User: The target is a bacterial outer membrane lipoprotein BamD-like domain-containing protein, and the binder is a 90-residue minibinder.

Target sequence: MEGYLSKKEFRAFLEMGLARVAFMNKKWADAEQIYTRVVERYPDTSAAPEALYWRAVSHYKATNDHTVLGEVAEEFKQKYQDNIWAEKASVWGH

Starting design: DDIDEDAEEIYDALAEAFKKLLEAVDDDDDDYSEDFYYILASALAEVEKAYNNAKSEAENGNSGDARAILDFLDYLRELLRFLLSASRKR

How does this design sit on the target?

Expert: All structures and outcomes here are model predictions, not experimental measurements. The binder lays its first and third helices along a largely hydrophobic helical stretch of the target. From the first, Phe18 and Leu22 cover the region around target Leu14, while Tyr11 meets target Met24 and Asn25. From the third, Phe72 lies against target Arg20, Val21 and Met24, and Leu83 against target Phe10, Phe13 and Leu14. Binder Asp26 forms a salt bridge with target Arg11.

User: What does p.Leu22Tyr do in the binder's first helix?

Expert: It is predicted to weaken binding greatly. Leucine nestles against target Leu14 and Glu15, with a backbone hydrogen bond to Arg11. With tyrosine, no reliable pose emerges. The ring may be too bulky for this spot, though that is only an inference.

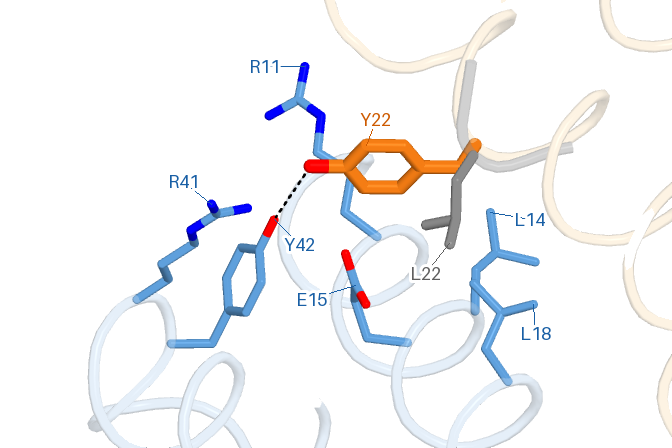
The p.Leu22Tyr site near target Arg11, Leu14, Glu15 and Leu18, with the old side chain gray, the new one orange and target residues blue. These views use one predicted model apiece and draw its polar contacts as dashes; a bond that most other predictions lack is treated as absent in the text.

User: And p.Phe36Asn, in the second helix?

Expert: This variant ranks lower. Phenylalanine rests on target Phe10, whereas asparagine makes no lasting contact, and binder Leu83 also loses target Leu14. A small polar amide probably covers this aromatic patch poorly.

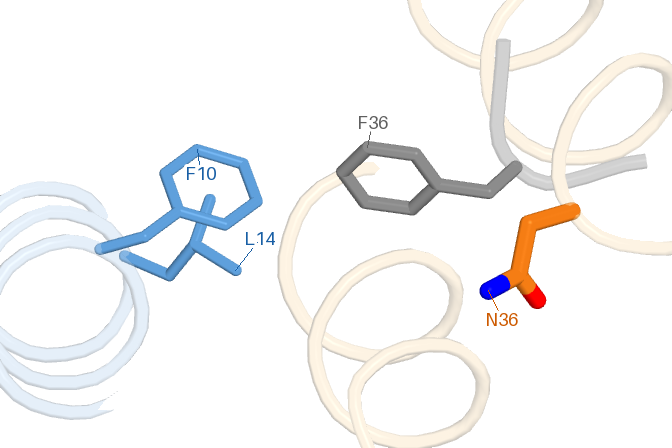
The p.Phe36Asn change beside target Phe10 and Leu14.

User: How does p.Ala15Val + p.Phe82Leu fare?

Expert: Predicted affinity decreases. In the first helix, valine leans on target Leu18, which alanine only grazes. In the third, Leu82 loses the ring's contacts with target Leu5 and Phe13. That loss may outweigh the gain, but the two changes cannot be judged separately.

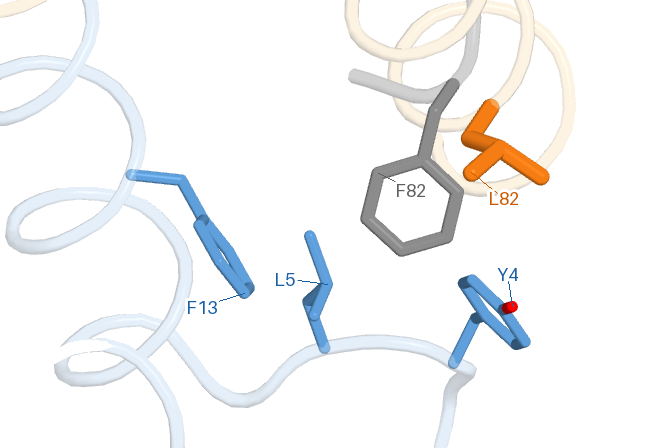
The p.Phe82Leu change with target Tyr4, Leu5 and Phe13.

User: What about p.Asp12Glu?

Expert: The ranking is essentially unchanged. Aspartate, in the first helix, hydrogen-bonds to target Asn25, while the longer glutamate only brushes it. That bond seems to contribute little.

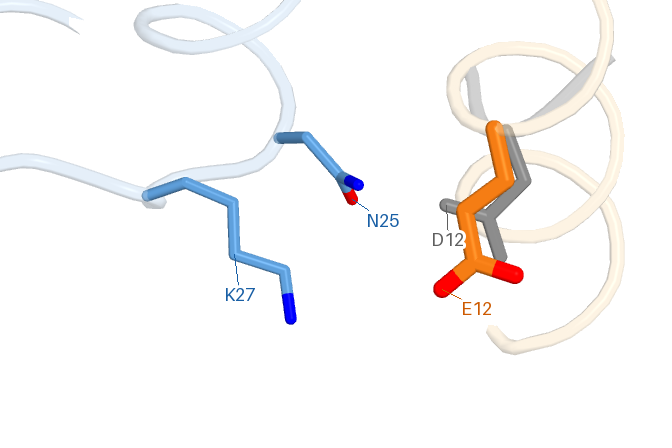
The p.Asp12Glu change near target Asn25 and Lys27.

User: And p.Asp12Asn + p.Phe18Met?

Expert: The pair is computed to be unfavorable. Asn12 gives up the bond to target Asn25. Met18 keeps target Leu14, Gly17 and Leu18 but misses Val21, and binder Phe72 loses target Val21 and Met24. Since glutamate at position 12 sheds the same bond harmlessly, replacing the broad ring with a flexible chain is the likelier cause, although it is not tested alone.

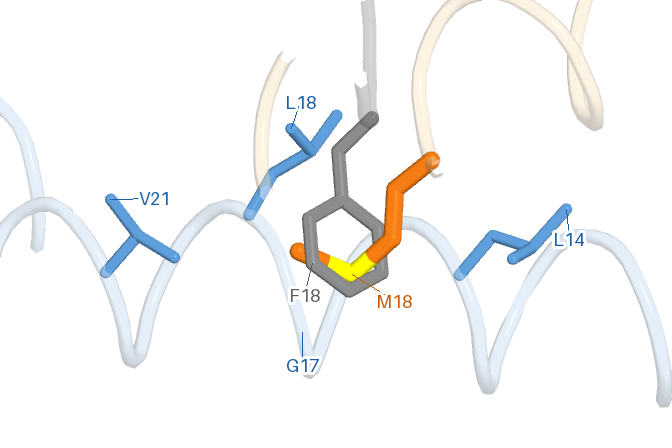
The p.Phe18Met change with target Leu14, Gly17, Leu18 and Val21.

User: What happens with p.Leu14Ile + p.Leu22Arg, both in the first helix?

Expert: Together they are predicted to weaken binding. Binder Ile14 retains only a glancing contact with target Val21. Arg22 gains a salt bridge to target Glu15 and touches Leu18, but leaves target Leu14 and approaches the like charge of Arg37. Binder Phe18 loses target Leu14 and Val21 too. The new ion pair apparently cannot repay the lost hydrophobic packing.

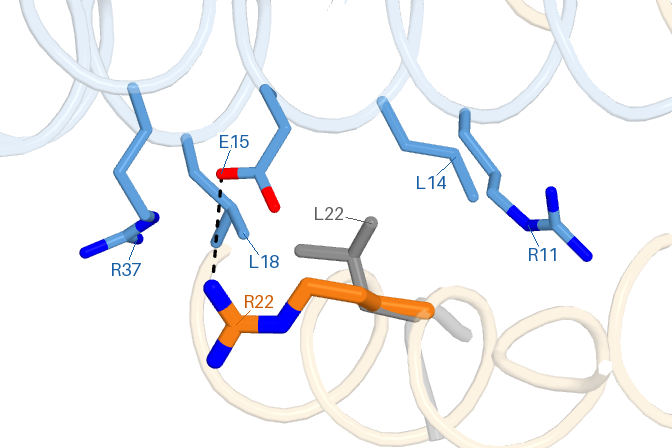
The p.Leu22Arg change among target Arg11, Leu14, Glu15, Leu18 and Arg37.

User: What is the effect of p.Tyr11Lys?

Expert: Predicted affinity decreases sharply. Tyrosine lays its ring against target Met24 and Asn25, and with lysine the complex has no dependable pose. A slender, charged chain may be a poor substitute for that flat surface.

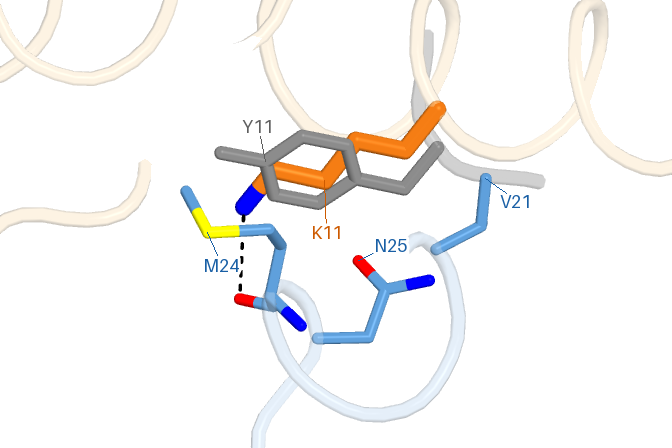
The p.Tyr11Lys site with target Val21, Met24 and Asn25.

User: And p.Phe18Thr + p.Phe82Tyr?

Expert: This variant ranks far lower. The original rings cover target Leu14, Gly17, Leu18 and Val21 from position 18, and target Leu5 and Phe13 from position 82. No trustworthy pose remains to compare. Small, polar threonine could leave a central gap, but the hydroxyl added at 82 may also matter.

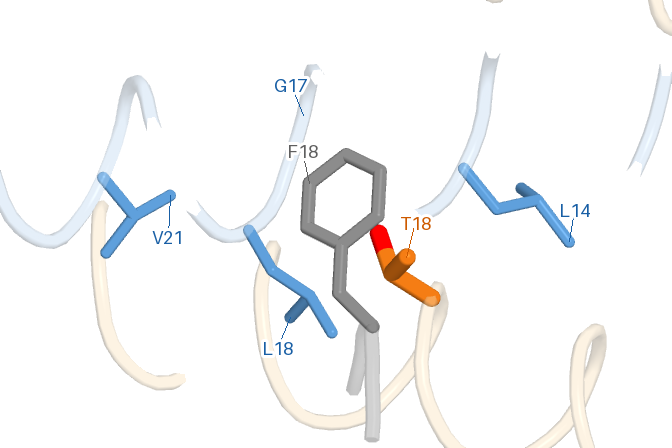
The p.Phe18Thr site with target Leu14, Gly17, Leu18 and Val21.

User: What about p.Asp29Arg, in the loop after the first helix?

Expert: Predicted affinity stays about level. Both residues make a backbone hydrogen bond with target Lys7, which may explain why reversing the charge is tolerated. Nearby, binder Asp27 replaces Asp26 as the salt-bridge partner of target Arg11.

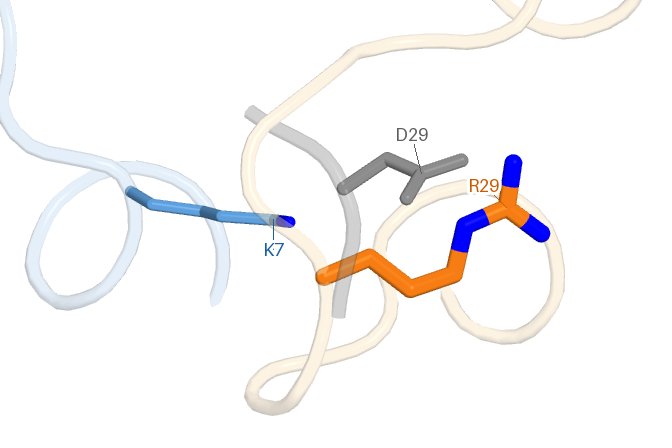
The p.Asp29Arg change beside target Lys7.

User: How does p.Phe72Leu fare in the third helix?

Expert: It is predicted to strengthen binding, and the variant becomes the current lead. Leucine touches the same target residues as phenylalanine: Arg20, Val21 and Met24. Around it, binder Tyr11 gains target Val21 and a hydrogen bond to the Met24 backbone, and binder Leu76 reaches target Gly17. Binder Asp12 loses its hydrogen bond, and Phe18 loses target Val21. The smaller side chain may let its neighbors settle closer.

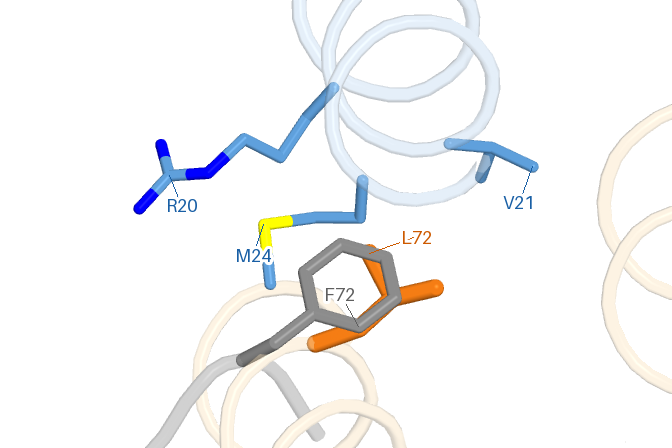
The p.Phe72Leu change against target Arg20, Val21 and Met24.

User: What does the loop change p.Asp31Tyr do to that lead?

Expert: It ranks about the same, so it is not kept. Aspartate makes a backbone hydrogen bond with target Lys7. Tyrosine bonds to the Lys7 backbone and lies against target Ser6, Lys7 and Phe10, while binder Tyr32 trades target Lys7 for Tyr4. The added contacts bring no clear predicted benefit.

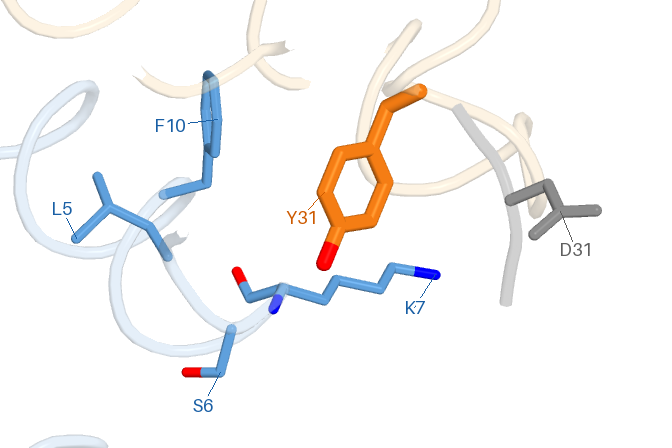
The p.Asp31Tyr change near target Leu5, Ser6, Lys7 and Phe10, with the old binder overlaid on the new pose.

User: And p.Leu79Met + p.Leu83Ile, in the third helix?

Expert: This combination is computed to be unfavorable. Met79 keeps target Phe13, but Ile83 holds only target Phe10, letting go of Phe13 and Leu14. The pose shifts, and the Tyr11 hydrogen bond to target Met24 disappears. Isoleucine's branching near the backbone may fit poorly, though either change could be responsible.

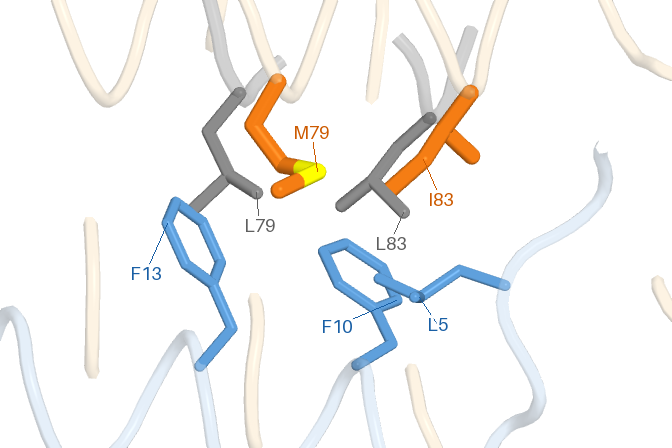
The p.Leu79Met + p.Leu83Ile changes near target Leu5, Phe10 and Phe13, with the old binder overlaid on the new pose.

User: What about p.Tyr11Leu?

Expert: It ranks lower than the current lead. Leucine still meets target Val21, Met24 and Asn25, but has no hydroxyl to bond with the Met24 backbone, and binder Leu76 loses target Val21. Taken with the lysine result, this suggests that a hydrophobic chain does part of the job and tyrosine does more.

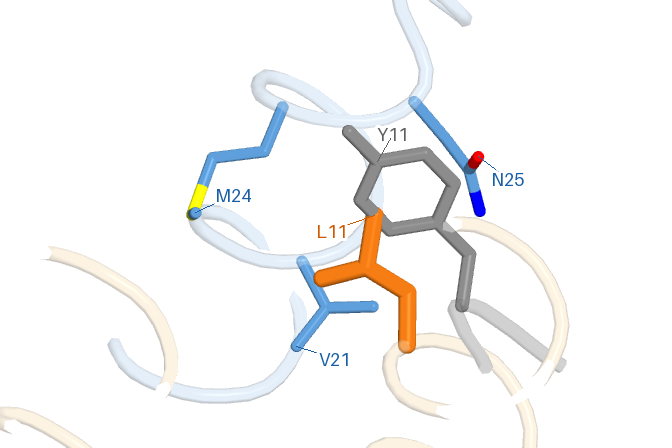
The p.Tyr11Leu change with target Val21, Met24 and Asn25.

User: What happens with p.Asp27His + p.Leu83Tyr?

Expert: Predicted affinity increases, and both changes join Leu72 in the current lead. At the end of the first helix, Asp27 only skims target Lys7, and histidine has no stable contact. Tyr83 keeps target Phe10 and exchanges Phe13 and Leu14 for Leu5 and Lys7. Binder Leu40 takes over from Phe36 on target Phe10, binder Phe18 regains target Val21, and binder Asp31 forms a salt bridge with target Lys7, although Tyr11 loses its hydrogen bond. The larger ring's reach is a plausible cause, but neither change is isolated.

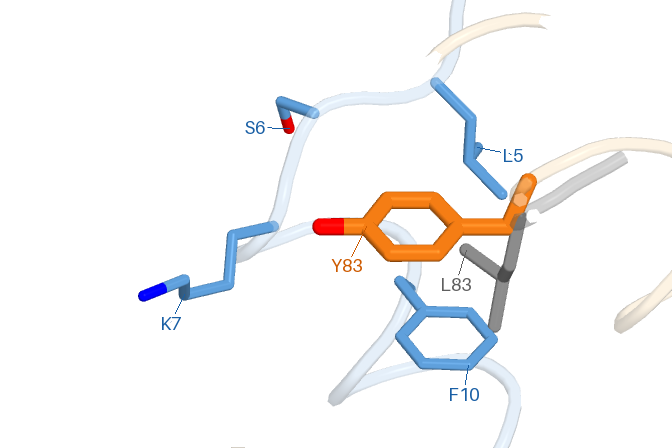
The p.Leu83Tyr change near target Leu5, Ser6, Lys7 and Phe10, with the old binder overlaid on the new pose.

User: And p.Leu21Ala + p.Leu22Ile, in the first helix?

Expert: The pair is predicted to weaken binding. Ala21 still touches target Leu14, with less side chain to offer. Ile22 keeps target Leu14 and Glu15 but loses Arg11. Binder Asp28 also loses its salt bridge to target Lys7, and binder Leu40 and Tyr83 lose target Phe10 and Leu5, respectively. The two leucines may help seat the surrounding interface.

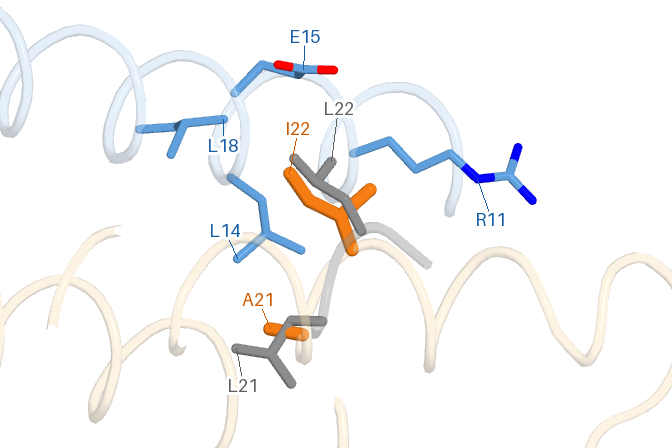
The p.Leu21Ala + p.Leu22Ile changes with target Arg11, Leu14, Glu15 and Leu18.

User: What does p.Asp65Leu do in the third helix?

Expert: It is computed to be unfavorable. Aspartate sits just within reach of target Met24, leucine makes no persistent contact, and binder Ala68 loses Met24. These small differences do not clearly explain the result.

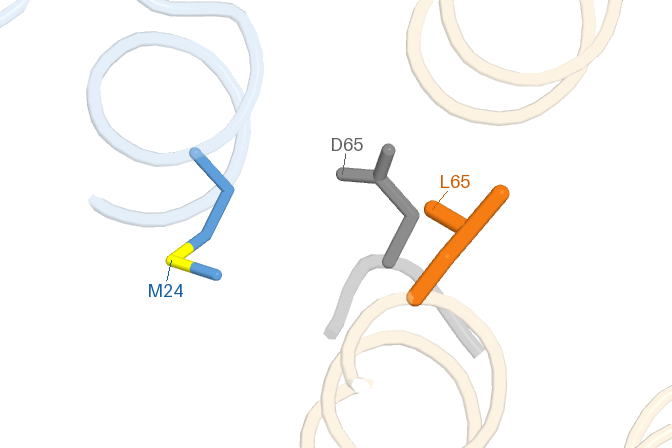
The p.Asp65Leu change near target Met24.

User: Which design ranks highest overall?

Expert: The one carrying p.Asp27His + p.Phe72Leu + p.Leu83Tyr. It ranks far higher than the starting design, and its interface is predicted with confidence.

Final design: DDIDEDAEEIYDALAEAFKKLLEAVDHDDDDYSEDFYYILASALAEVEKAYNNAKSEAENGNSGDARAILDLLDYLRELLRFYLSASRKR

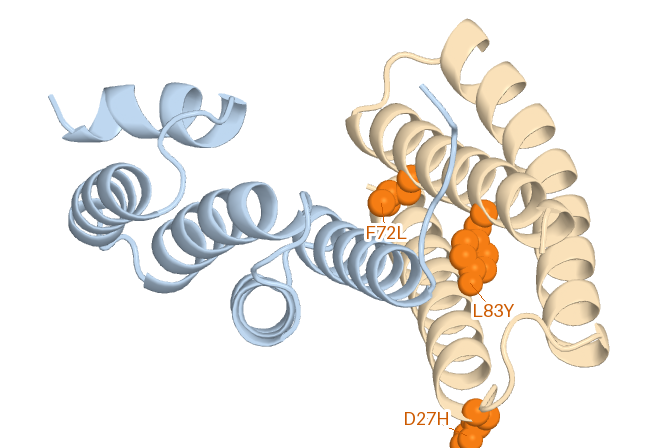
The final complex, with the target pale blue, the binder pale orange and the side chains that differ from the start as orange spheres.

User: What does this target want from a binder?

Expert: The predictions favor close hydrophobic cover from target Phe10 to Met24. On the binder's first helix, that means tyrosine at 11 against target Val21, Met24 and Asn25, phenylalanine at 18 across the center, and leucines at 14, 21 and 22. On the third, they favor leucine over phenylalanine at 72, with Leu79 on target Phe10, Phe13 and Leu14, and aromatic rings at 82 and 83 near target Leu5. Only the preferences at 11, 22 and 72 among these rest on single changes.

At the edge, binder Asp26 pairs with target Arg11, and binder Asp28 and Asp31 with target Lys7. Positions 12, 29 and 31 tolerate the single changes tried, so individual polar contacts seem to matter less than packing.

The predictions argue most strongly against lysine at 11, tyrosine at 22, and threonine at 18 combined with tyrosine at 82. They also disfavor asparagine at 36 and leucine at 65. What they favor is a side chain shaped to its patch of the target, since extra bulk, contacts or salt bridges do not by themselves raise predicted affinity.